The target is DNA ligase (ATP) from Citreimonas salinaria, possibly a single domain of it.

Target sequence: MAKSLALTYQPGKRAMLKYKVWKTADCVLGGIYHKKGTRSLDFLLLGLYDGEGLLHYVGRARIPTGGEAMGGILEQLAGEGGFTGRRPGSKDRWSGAERDYVPLRPLIVAEVSTELVSADFMRHGARVLRIRQDKNPDDCSIDQIR

Starting antibody Fv, numbered sequentially along each chain: VH: EVQLQQSGPVLVKPGASVKISCKASGYTFTKYQMHWVRQSNGKSLEWIGRILPKRGLTSYKHNFKDKASLTVDKSSSTAYMELHSLTSEDSAVYYCARNLFGYWGQGTTLTVSS VL: QAVVTQESALTTSPGETVTLTCRSSTGAITTSNQVNWVQEKPDHLFTGLIAGTTNRLPGVPARFSGSLIGDKAALTITGAQTEDEAIYFCALYLGLPWVFGGGTKLTVL

Co-folded model of the target and the binder:
């Protein structure tokens, strides 16, 4: 179950009361998207394991500012493995074109924050907080976001 | 008490392969990654790679991906590193270290000489 | 091809505060990086001191602390003791490879 970061209440407004719950999760990097037509890194594709050991695509995160060096390192992880459950494959929202991704061997854990999860998916994307050297990728359970 | 006990020193000729062992005790072997590091000329440390013992997944520094092969035997809580196609440049002291580098083996001296 | 640079040698005295630094050729070390500190004593006796830049490992004396100072990672020994004479390595985690610095020989006189 993802850990709630904050709840805010905004008194005095006539608008509907809003609660934002930021959750954190330790996710495995299961793939990347490159920027269209380049080898520049665009998104990290996040995975979590179910109880049967399948790695599901659960969201994406933009590369943090200053993270350009990661692209070369991540390309060395490209290959077999990656997502074995739900996979990235949704078409580009505006063009309808299918967007290919590069699968990564599931060896890197990133702690991320996200504000909205539904149907085991980070609907508004995620922000990378840090790379976790202390977490075993095999222990990154989908229960963190349920 | 966490201990990592490595196999003894090895002397081999160029072109050989060797397999170095690292027996872990005092903790749950499958809960921690195992790293391998070498120290050349008693000076700098060079990270070789790591293995996740539960599923056996490995990653290597680029220049070691064809040089080293990491495996584990979960039933004996033992990690192994096999080094291939040895040359004199591979002479070094090789260490296993548990993730976070808090606990290290005693080192295995490898000498490659013709 | 990242290079991690440390002072080659430092000398201090018992009771003094000494700071060792760790610098990356790839740019500033920030909170998004992870830096570990390892101590080597004679006869290849390695132990870990700090993980995740600031987190003291179990059993490590409180005089050891890790931090970021400017664009570098730092290991500070507050009140150095004679048994702290050793070689200290930093290790920078770059997402896949760990890159070790060349080590700092600390002499305590």
């Amino acid at each position: 179950m993802a850990k709630s970061l904050a709840l805010t209440y905004q008194p005095g407004k006539r608008a509907m009361l809003k609660y934002k719950v930021w959750k954190t999760a330790d996710c495995v990097l299961g793939g990347i998207y490159h920027k269209k037509g380049t080898r520049s890194l665009d998104f990290l594709l996040l995975g979590l394991y179910d109880g049967e050991g399948l790695l599901h695509y659960v969201g994406r995160a933009r590369i943090p500012t200053g993270g350009e060096a990661m692209g070369g390192i991540l390309e060395q992880l490209a290959g077999e493995g990656g997502f074995t459950g739900r996979r990235p494959g949704s078409k580009d929202r505006w063009s309808g074109a299918e967007r290919d991704y590069v699968p990564l061997r599931p060896l890197i854990v990133a702690e991320v924050s996200t504000e909205l999860v539904s149907a085991d998916f980070m609907r508004h994307g995620a922000r990378v907080l840090r790379i976790r050297q202390d977490k075993n990728p095999d222990d990154c359970s989908i229960d963190q976001i349920r | 008490e966490v201990q990592l006990q490595q196999s003894g020193p090895v002397l081999v000729k160029p072109g050989a392969s060797v397999k170095i062992s690292c027996k872990a005790s005092g903790y749950t072997f499958t809960k921690y990654q195992m790293h391998w590091v070498r120290q050349s000329n008693g000076k700098s440390l060079e990270w070789i790679g790591r293995i996740l013992p539960k599923r056996g997944l490995t990653s290597y520094k680029h220049n070691f991906k064809d040089k080293a092969s990491l495996t584990v035997d979960k039933s004996s809580s033992t990690a192994y590193m096999e080094l291939h196609s040895l040359t004199s440049e591979d002479s070094a002291v090789y260490y296993c270290a548990r993730n976070l580098f808090g606990y290290w083996g005693q080192g295995t001296t490898l000498t490659v000489s013709s | 091809q990242a290079v991690v640079t440390q002072e080659s040698a430092l000398t201090t005295s018992p009771g003094e505060t000494v700071t060792l630094t760790c610098r990356s050729s790839t740019g500033a070390i920030t909170t998004s990086n992870q830096v570990n500190w390892v101590q080597e004593k004679p006869d290849h006796l390695f132990t870990g001191l700090i993980a995740g830049t600031t987190n003291r490992l179990p059993g490590v004396p409180a005089r050891f602390s890790g931090s970021l100072i400017g664009d570098k990672a730092a290991l500070t020994i507050t009140g150095a003791q004679t048994e702290d004479e050793a070689i200290y390595f930093c290790a920078l985690y770059l997402g896949l490879p760990w890159v070790f610095g060349g080590g700092t020989k600390l002499t305590v006189l």

Every structure and binding effect described here was computed, and none was measured.

## Mutant 1: light 36 and 52

Light N36->A replaced a hydrogen-bond partner of target Q133, and light G52->R replaced a glycine that grazed the same residue. The pair was predicted to weaken binding relative to the starting design. No reliable pose emerged, but alanine could not have kept the bond, and arginine may have crowded the site.

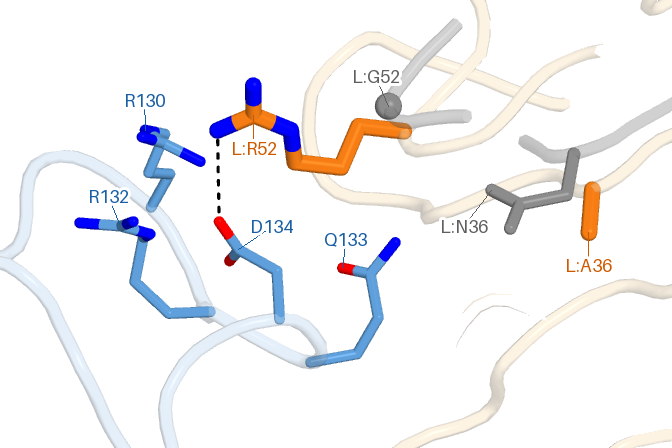
Light G52->R and N36->A near target Q133 and D134, with old side chains gray, new ones orange and target residues blue. The close-ups each come from a single predicted structure, whose polar contacts are dashed; some don't hold up in repeat predictions, and the text doesn't count them.

## Mutant 2: heavy 55, light 36

Heavy R55->Y changed an arginine that lay against target Y49 and formed a salt bridge with D138. Light N36->T shortened the partner of target Q133. Predicted affinity fell, and the binding mode was uncertain. Tyrosine lacks the charge for a salt bridge, and threonine may not have reached Q133.

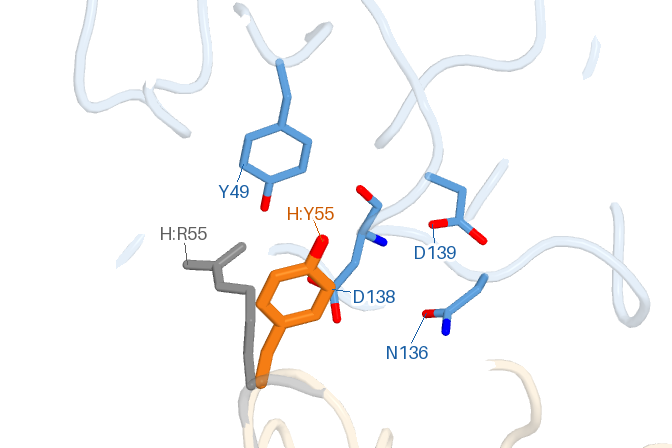
Heavy R55->Y near target Y49 and D138, overlaid on the earlier pose.

## Mutant 3: heavy 52, 57 and 99, light 32

Heavy L52->F and L57->D altered leucines that together covered target P106, L107 and P137. Heavy N99->R replaced a hydrogen-bond partner of the target Q133 backbone, and light S32->N a serine that skimmed target I131. The set was predicted to be damaging, with no dependable pose. A charged aspartate against a nonpolar patch was one plausible cause.

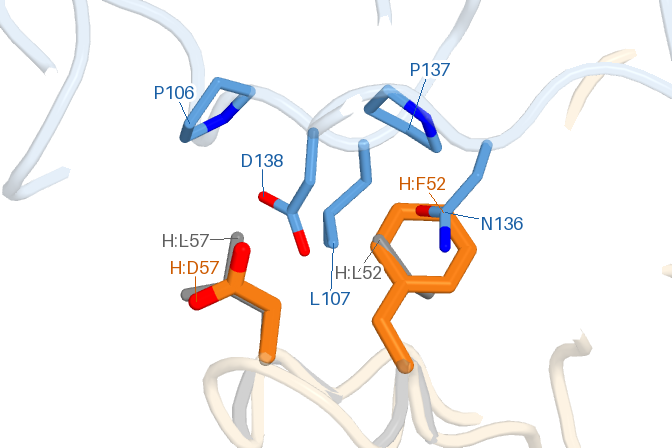
Heavy L52->F and L57->D near target P106, L107 and P137, overlaid on the earlier pose.

## Mutant 4: heavy 33, light 34 and 96

Heavy Q33->A trimmed a side chain loosely touching target Q133 and K135 through P137. Light Q34->P replaced a residue hydrogen-bonded to target Q133 and the I131 backbone, while light L96->P changed a leucine against target I73, Q76 and L77. In the prediction, this mutant scored below the starting design. Its placement was too uncertain to show why.

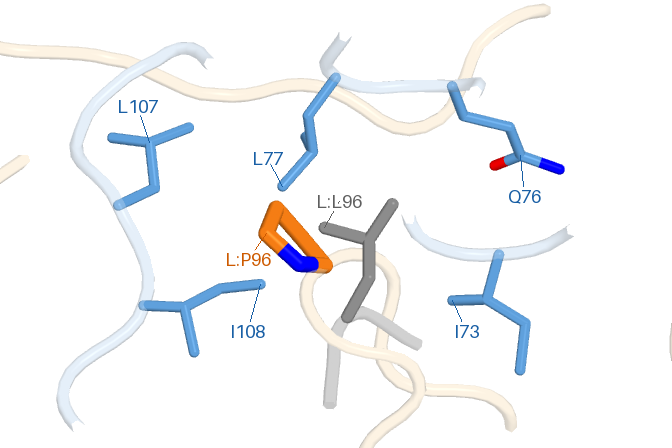
Light L96->P near target I73, Q76 and L77.

## Mutant 5: heavy 33 and 57, light 93 and 95

Heavy Q33->N shortened that loosely placed glutamine, and heavy L57->M changed the leucine over target P106 and L107. Light Y93->R replaced a ring against target I131 and Q133, and light G95->T enlarged a residue near target I73 and I108. Predicted affinity was lower. No trustworthy pose resulted, though exchanging a ring for a charge beside I131 may have contributed.

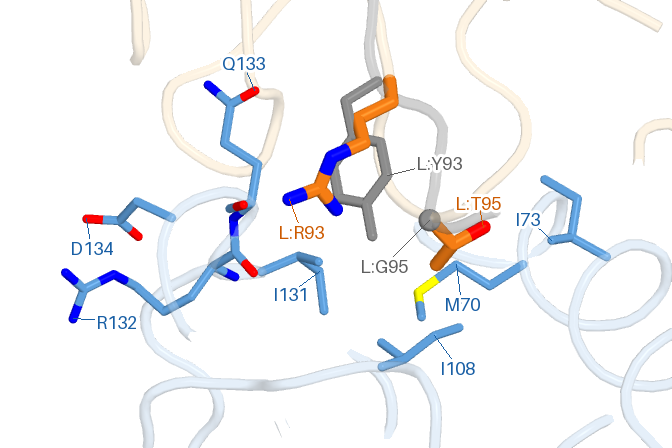
Light Y93->R and G95->T near target I73, I108, I131 and Q133, overlaid on the earlier pose.

## Mutant 6: heavy 99 and 100

Heavy N99->D altered the amide bonded to the target Q133 backbone, and heavy L100->R replaced a leucine against target Q133 and D134. Together they were predicted to weaken binding, and the pose was unresolved. Aspartate's side chain cannot donate a hydrogen bond, which may have outweighed any attraction between arginine and D134.

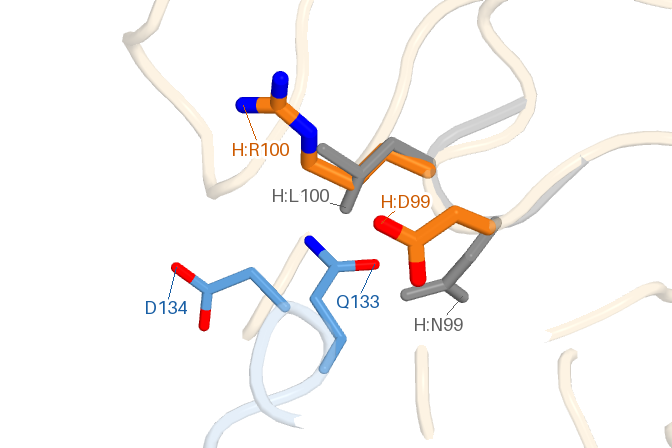
Heavy N99->D and L100->R near target Q133 and D134, overlaid on the earlier pose.

## Mutant 7: heavy 52 and 59, light 97

Heavy L52->Y changed the leucine against target L107 and P137, and heavy S59->D a serine brushing target R105 and L107. Light P97->L replaced a contact with target I73. Predicted affinity fell, without a credible pose. Both aromatic residues tried at heavy 52 had now appeared in weaker mutants, hinting at limited room.

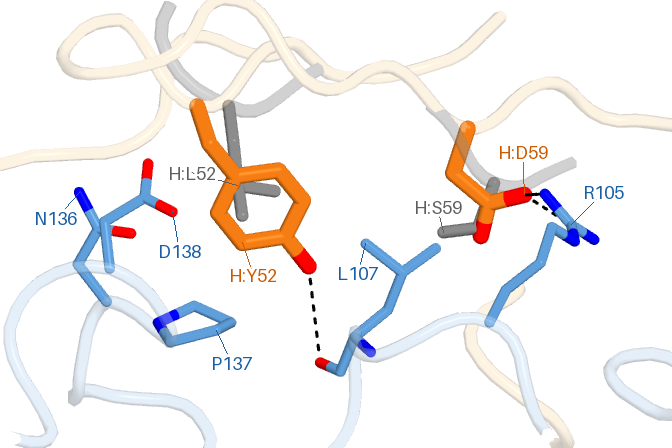
Heavy L52->Y and S59->D near target R105, L107 and P137.

## Mutant 8: heavy 99, light 32 and 52

Heavy N99->Q lengthened the partner of the target Q133 backbone. Light S32->Y and G52->N enlarged residues that had only grazed target I131 and Q133, respectively. The combination was predicted to strengthen binding and became the running best.

Heavy Q99 kept the backbone bond, light Y32 reached target P64 and V128, and light N52 hydrogen-bonded to target Q133 and D134. The gain probably came from filling underused space with matching chemistry: a ring against nonpolar residues and an amide among polar ones.

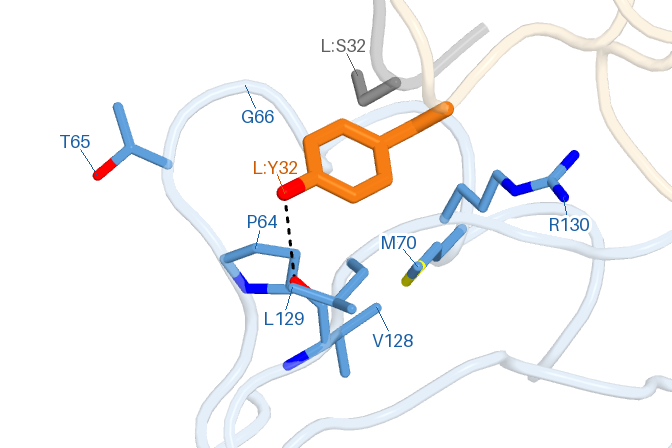
Light S32->Y near target P64 and V128.

## Mutant 9: heavy 32, light 34 and 96

Heavy Y32->H changed a residue at the fringe of target N136. Light Q34->P replaced a side chain touching target I131 and Q133 and bonded to the I131 backbone, and light L96->P a leucine against target Q76 and L77. Predicted affinity rose, and all three were carried forward.

Heavy H32 remained peripheral, while light P34 and P96 retained target Q133 and L77, respectively. Heavy Q99 gained a bond to target N136 and light Y32 reached target I131, although light N52 lost its bond to target Q133. The prolines may have steadied their loops, but both had also been in mutant 4, so their value apparently depended on the surrounding sequence.

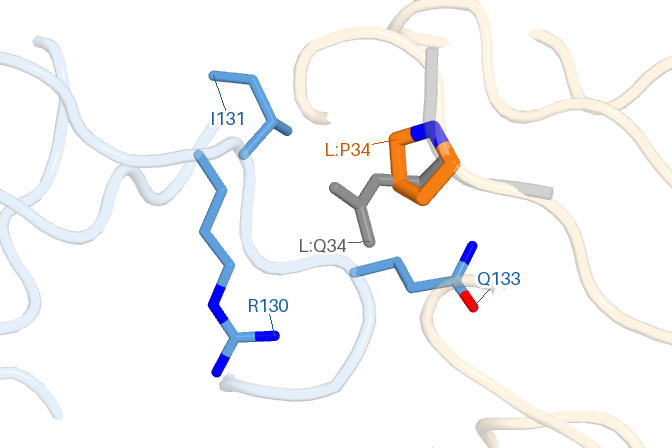
Light Q34->P near target I131 and Q133.

## Mutant 10: heavy 33 and 55, light 36

Heavy Q33->Y and light N36->K replaced residues hydrogen-bonded to target N136 and Q133, respectively. Heavy R55->K altered the contact with target Y49 and D138. Predicted affinity was far lower than for the running best, and no convincing pose was found. Lysine kept the charge at heavy 55 but lacked arginine's flat end, and at light 36 it may have been too long.

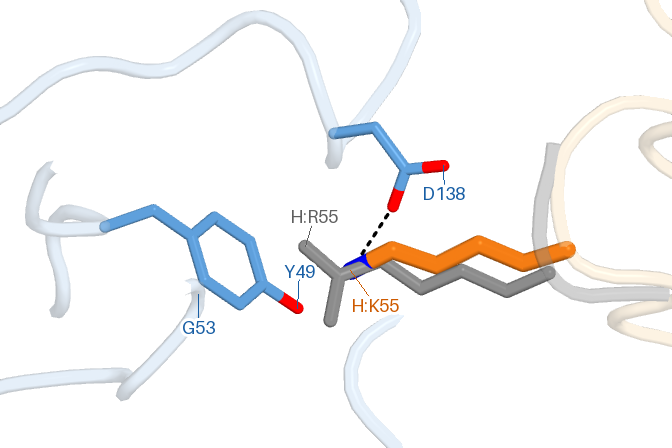
Heavy R55->K near target Y49 and D138.

## Mutant 11: heavy 52 and 54, light 32

Heavy L52->S and K54->A shrank residues against target P137 and D138, respectively. Light Y32->E replaced the ring spanning target P64, V128, R130 and I131. This set was predicted to be severely damaging, leaving the pose in doubt. It likely gave up packing in two regions while putting a charge on a largely nonpolar patch.

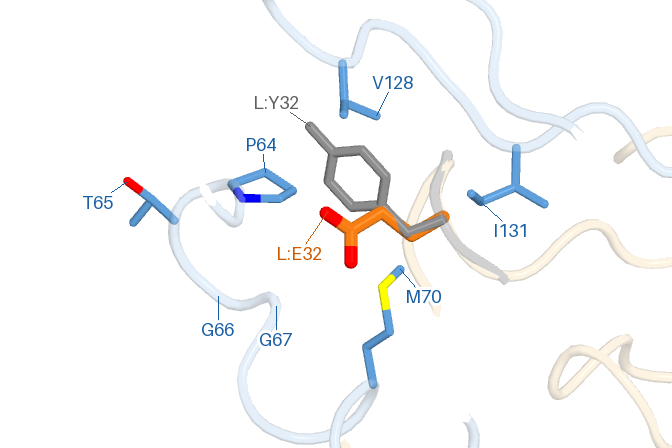
Light Y32->E near target P64, V128 and I131.

## Mutant 12: heavy 99, light 31, 34 and 98

Heavy Q99->N shortened the partner of target N136, and light T31->D changed a residue paired backbone to backbone with target I131. Light P34->N and W98->Q replaced residues that touched target Q133, the tryptophan only faintly. Predicted affinity was about unchanged, and the running best stayed.

Heavy N99 bonded to the target Q133 backbone, light N34 to the target I131 backbone, and light Q98 to target Q133. Light D31 lost the backbone pairing and merely brushed target R130, so gains and losses may have cancelled.

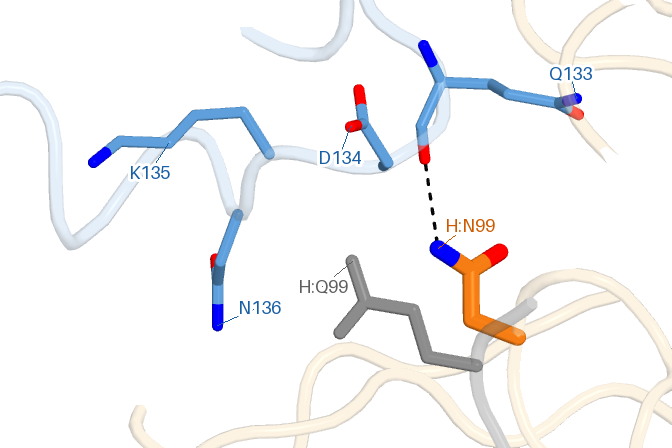
Heavy Q99->N near target Q133 and N136.

## Mutant 13: heavy 57, light 32 and 94

Heavy L57->I changed a contact with target L107, and light L94->F one with target I73. Light Y32->L replaced the ring across target P64, V128, R130 and I131. The substitutions were predicted to be tolerated but offered no gain and were not kept.

Heavy I57 loosened against target L107, light F94 still met target I73, and light L32 held target P64 and I131. Preserving nonpolar character probably conserved enough packing.

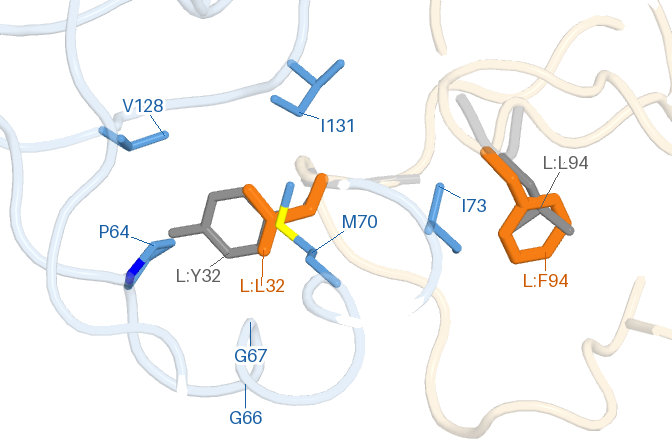
Light Y32->L and L94->F near target P64, I73 and I131.

## Mutant 14: heavy 99 and 100

Heavy Q99->N again shortened the partner of target N136, this time with heavy L100->P, which replaced the leucine against target Q133 and D134. Predicted affinity rose sharply, making this the running best.

Heavy N99 bonded to the target Q133 backbone, and heavy P100 rested against target D134. Heavy Q33 switched its bond from target N136 to the K135 backbone, while light P34 and N52 gained contact with target I131 and R132, respectively. Proline may have fixed the loop in a shape that suited asparagine, although neither substitution was tested alone.

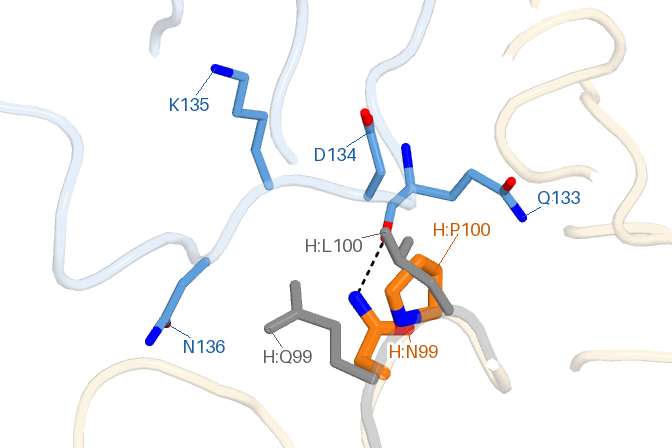
Heavy Q99->N and L100->P near target Q133 and D134.

## Mutant 15: heavy 33, light 32, 97 and 98

Heavy Q33->I replaced the partner of the target K135 backbone, and light Y32->L the ring now covering target P64, G66, V128, R130 and I131. Light P97->L changed a residue without lasting target contact, and light W98->S one that grazed target Q133. The set was predicted to be advantageous and was kept.

Heavy I33 lay against target N136, and light L32 retained target P64 and I131. Light L97 only skimmed target Q76, and light S98 made no consistent contact. New hydrogen bonds joined heavy R55 to target D138, heavy N99 to target Q133, and light N52 to the target D134 backbone. Neighboring residues may thus have settled more favorably, though no single substitution could be credited.

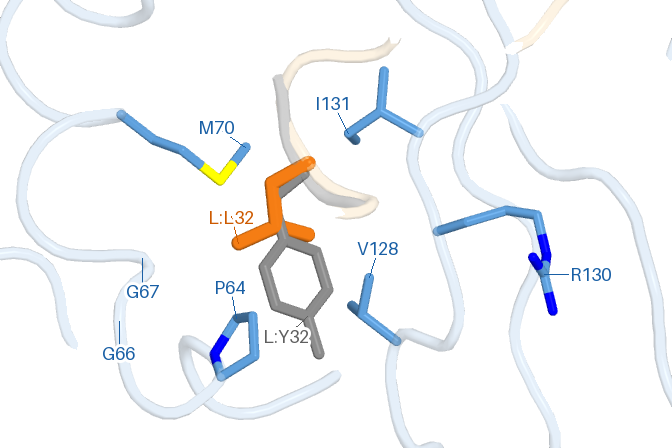
Light Y32->L near target P64 and I131.

## What the predictions favor

Mutant 15 was the overall best, with a confidently modelled interface and far higher predicted affinity than the start. It carried heavy Y32->H, Q33->I and L100->P, and light S32->L, Q34->P, G52->N, L96->P, P97->L and W98->S.

Final sequence: VH: EVQLQQSGPVLVKPGASVKISCKASGYTFTKHIMHWVRQSNGKSLEWIGRILPKRGLTSYKHNFKDKASLTVDKSSSTAYMELHSLTSEDSAVYYCARNPFGYWGQGTTLTVSS VL: QAVVTQESALTTSPGETVTLTCRSSTGAITTLNPVNWVQEKPDHLFTGLIANTTNRLPGVPARFSGSLIGDKAALTITGAQTEDEAIYFCALYLGPLSVFGGGTKLTVL

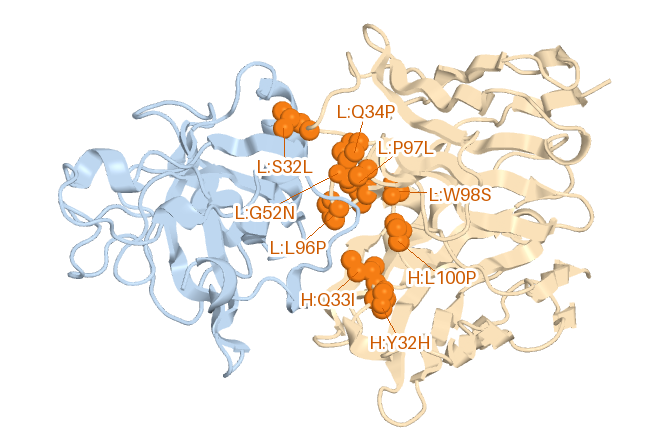
The final complex, with the target pale blue, the binder pale orange and side chains that differ from the start as orange spheres.

The predictions favored neutral amides at heavy 99, light 36 and light 52, hydrogen-bonding around target Q133 and D134, with proline at heavy 100. Nonpolar surfaces suited leucine or tyrosine at light 32 against target P64 and I131, tyrosine at light 93 against target I131, and leucines at heavy 52 and 57 over target P137 and L107. Heavy I33 met target N136, while light L94 and P96 covered target I73 and L77. Heavy R55 supplied the salt bridge to target D138, and heavy R50, heavy T58 and light T31 added hydrogen bonds near target L107, R105 and I131.

Substitutions always came in groups, so the warnings are tentative. The predictions disfavored replacing light N36 or heavy R55, aromatics or serine at heavy 52, new charges at heavy 99 and 100 or light 52, and acidic side chains against the nonpolar patches.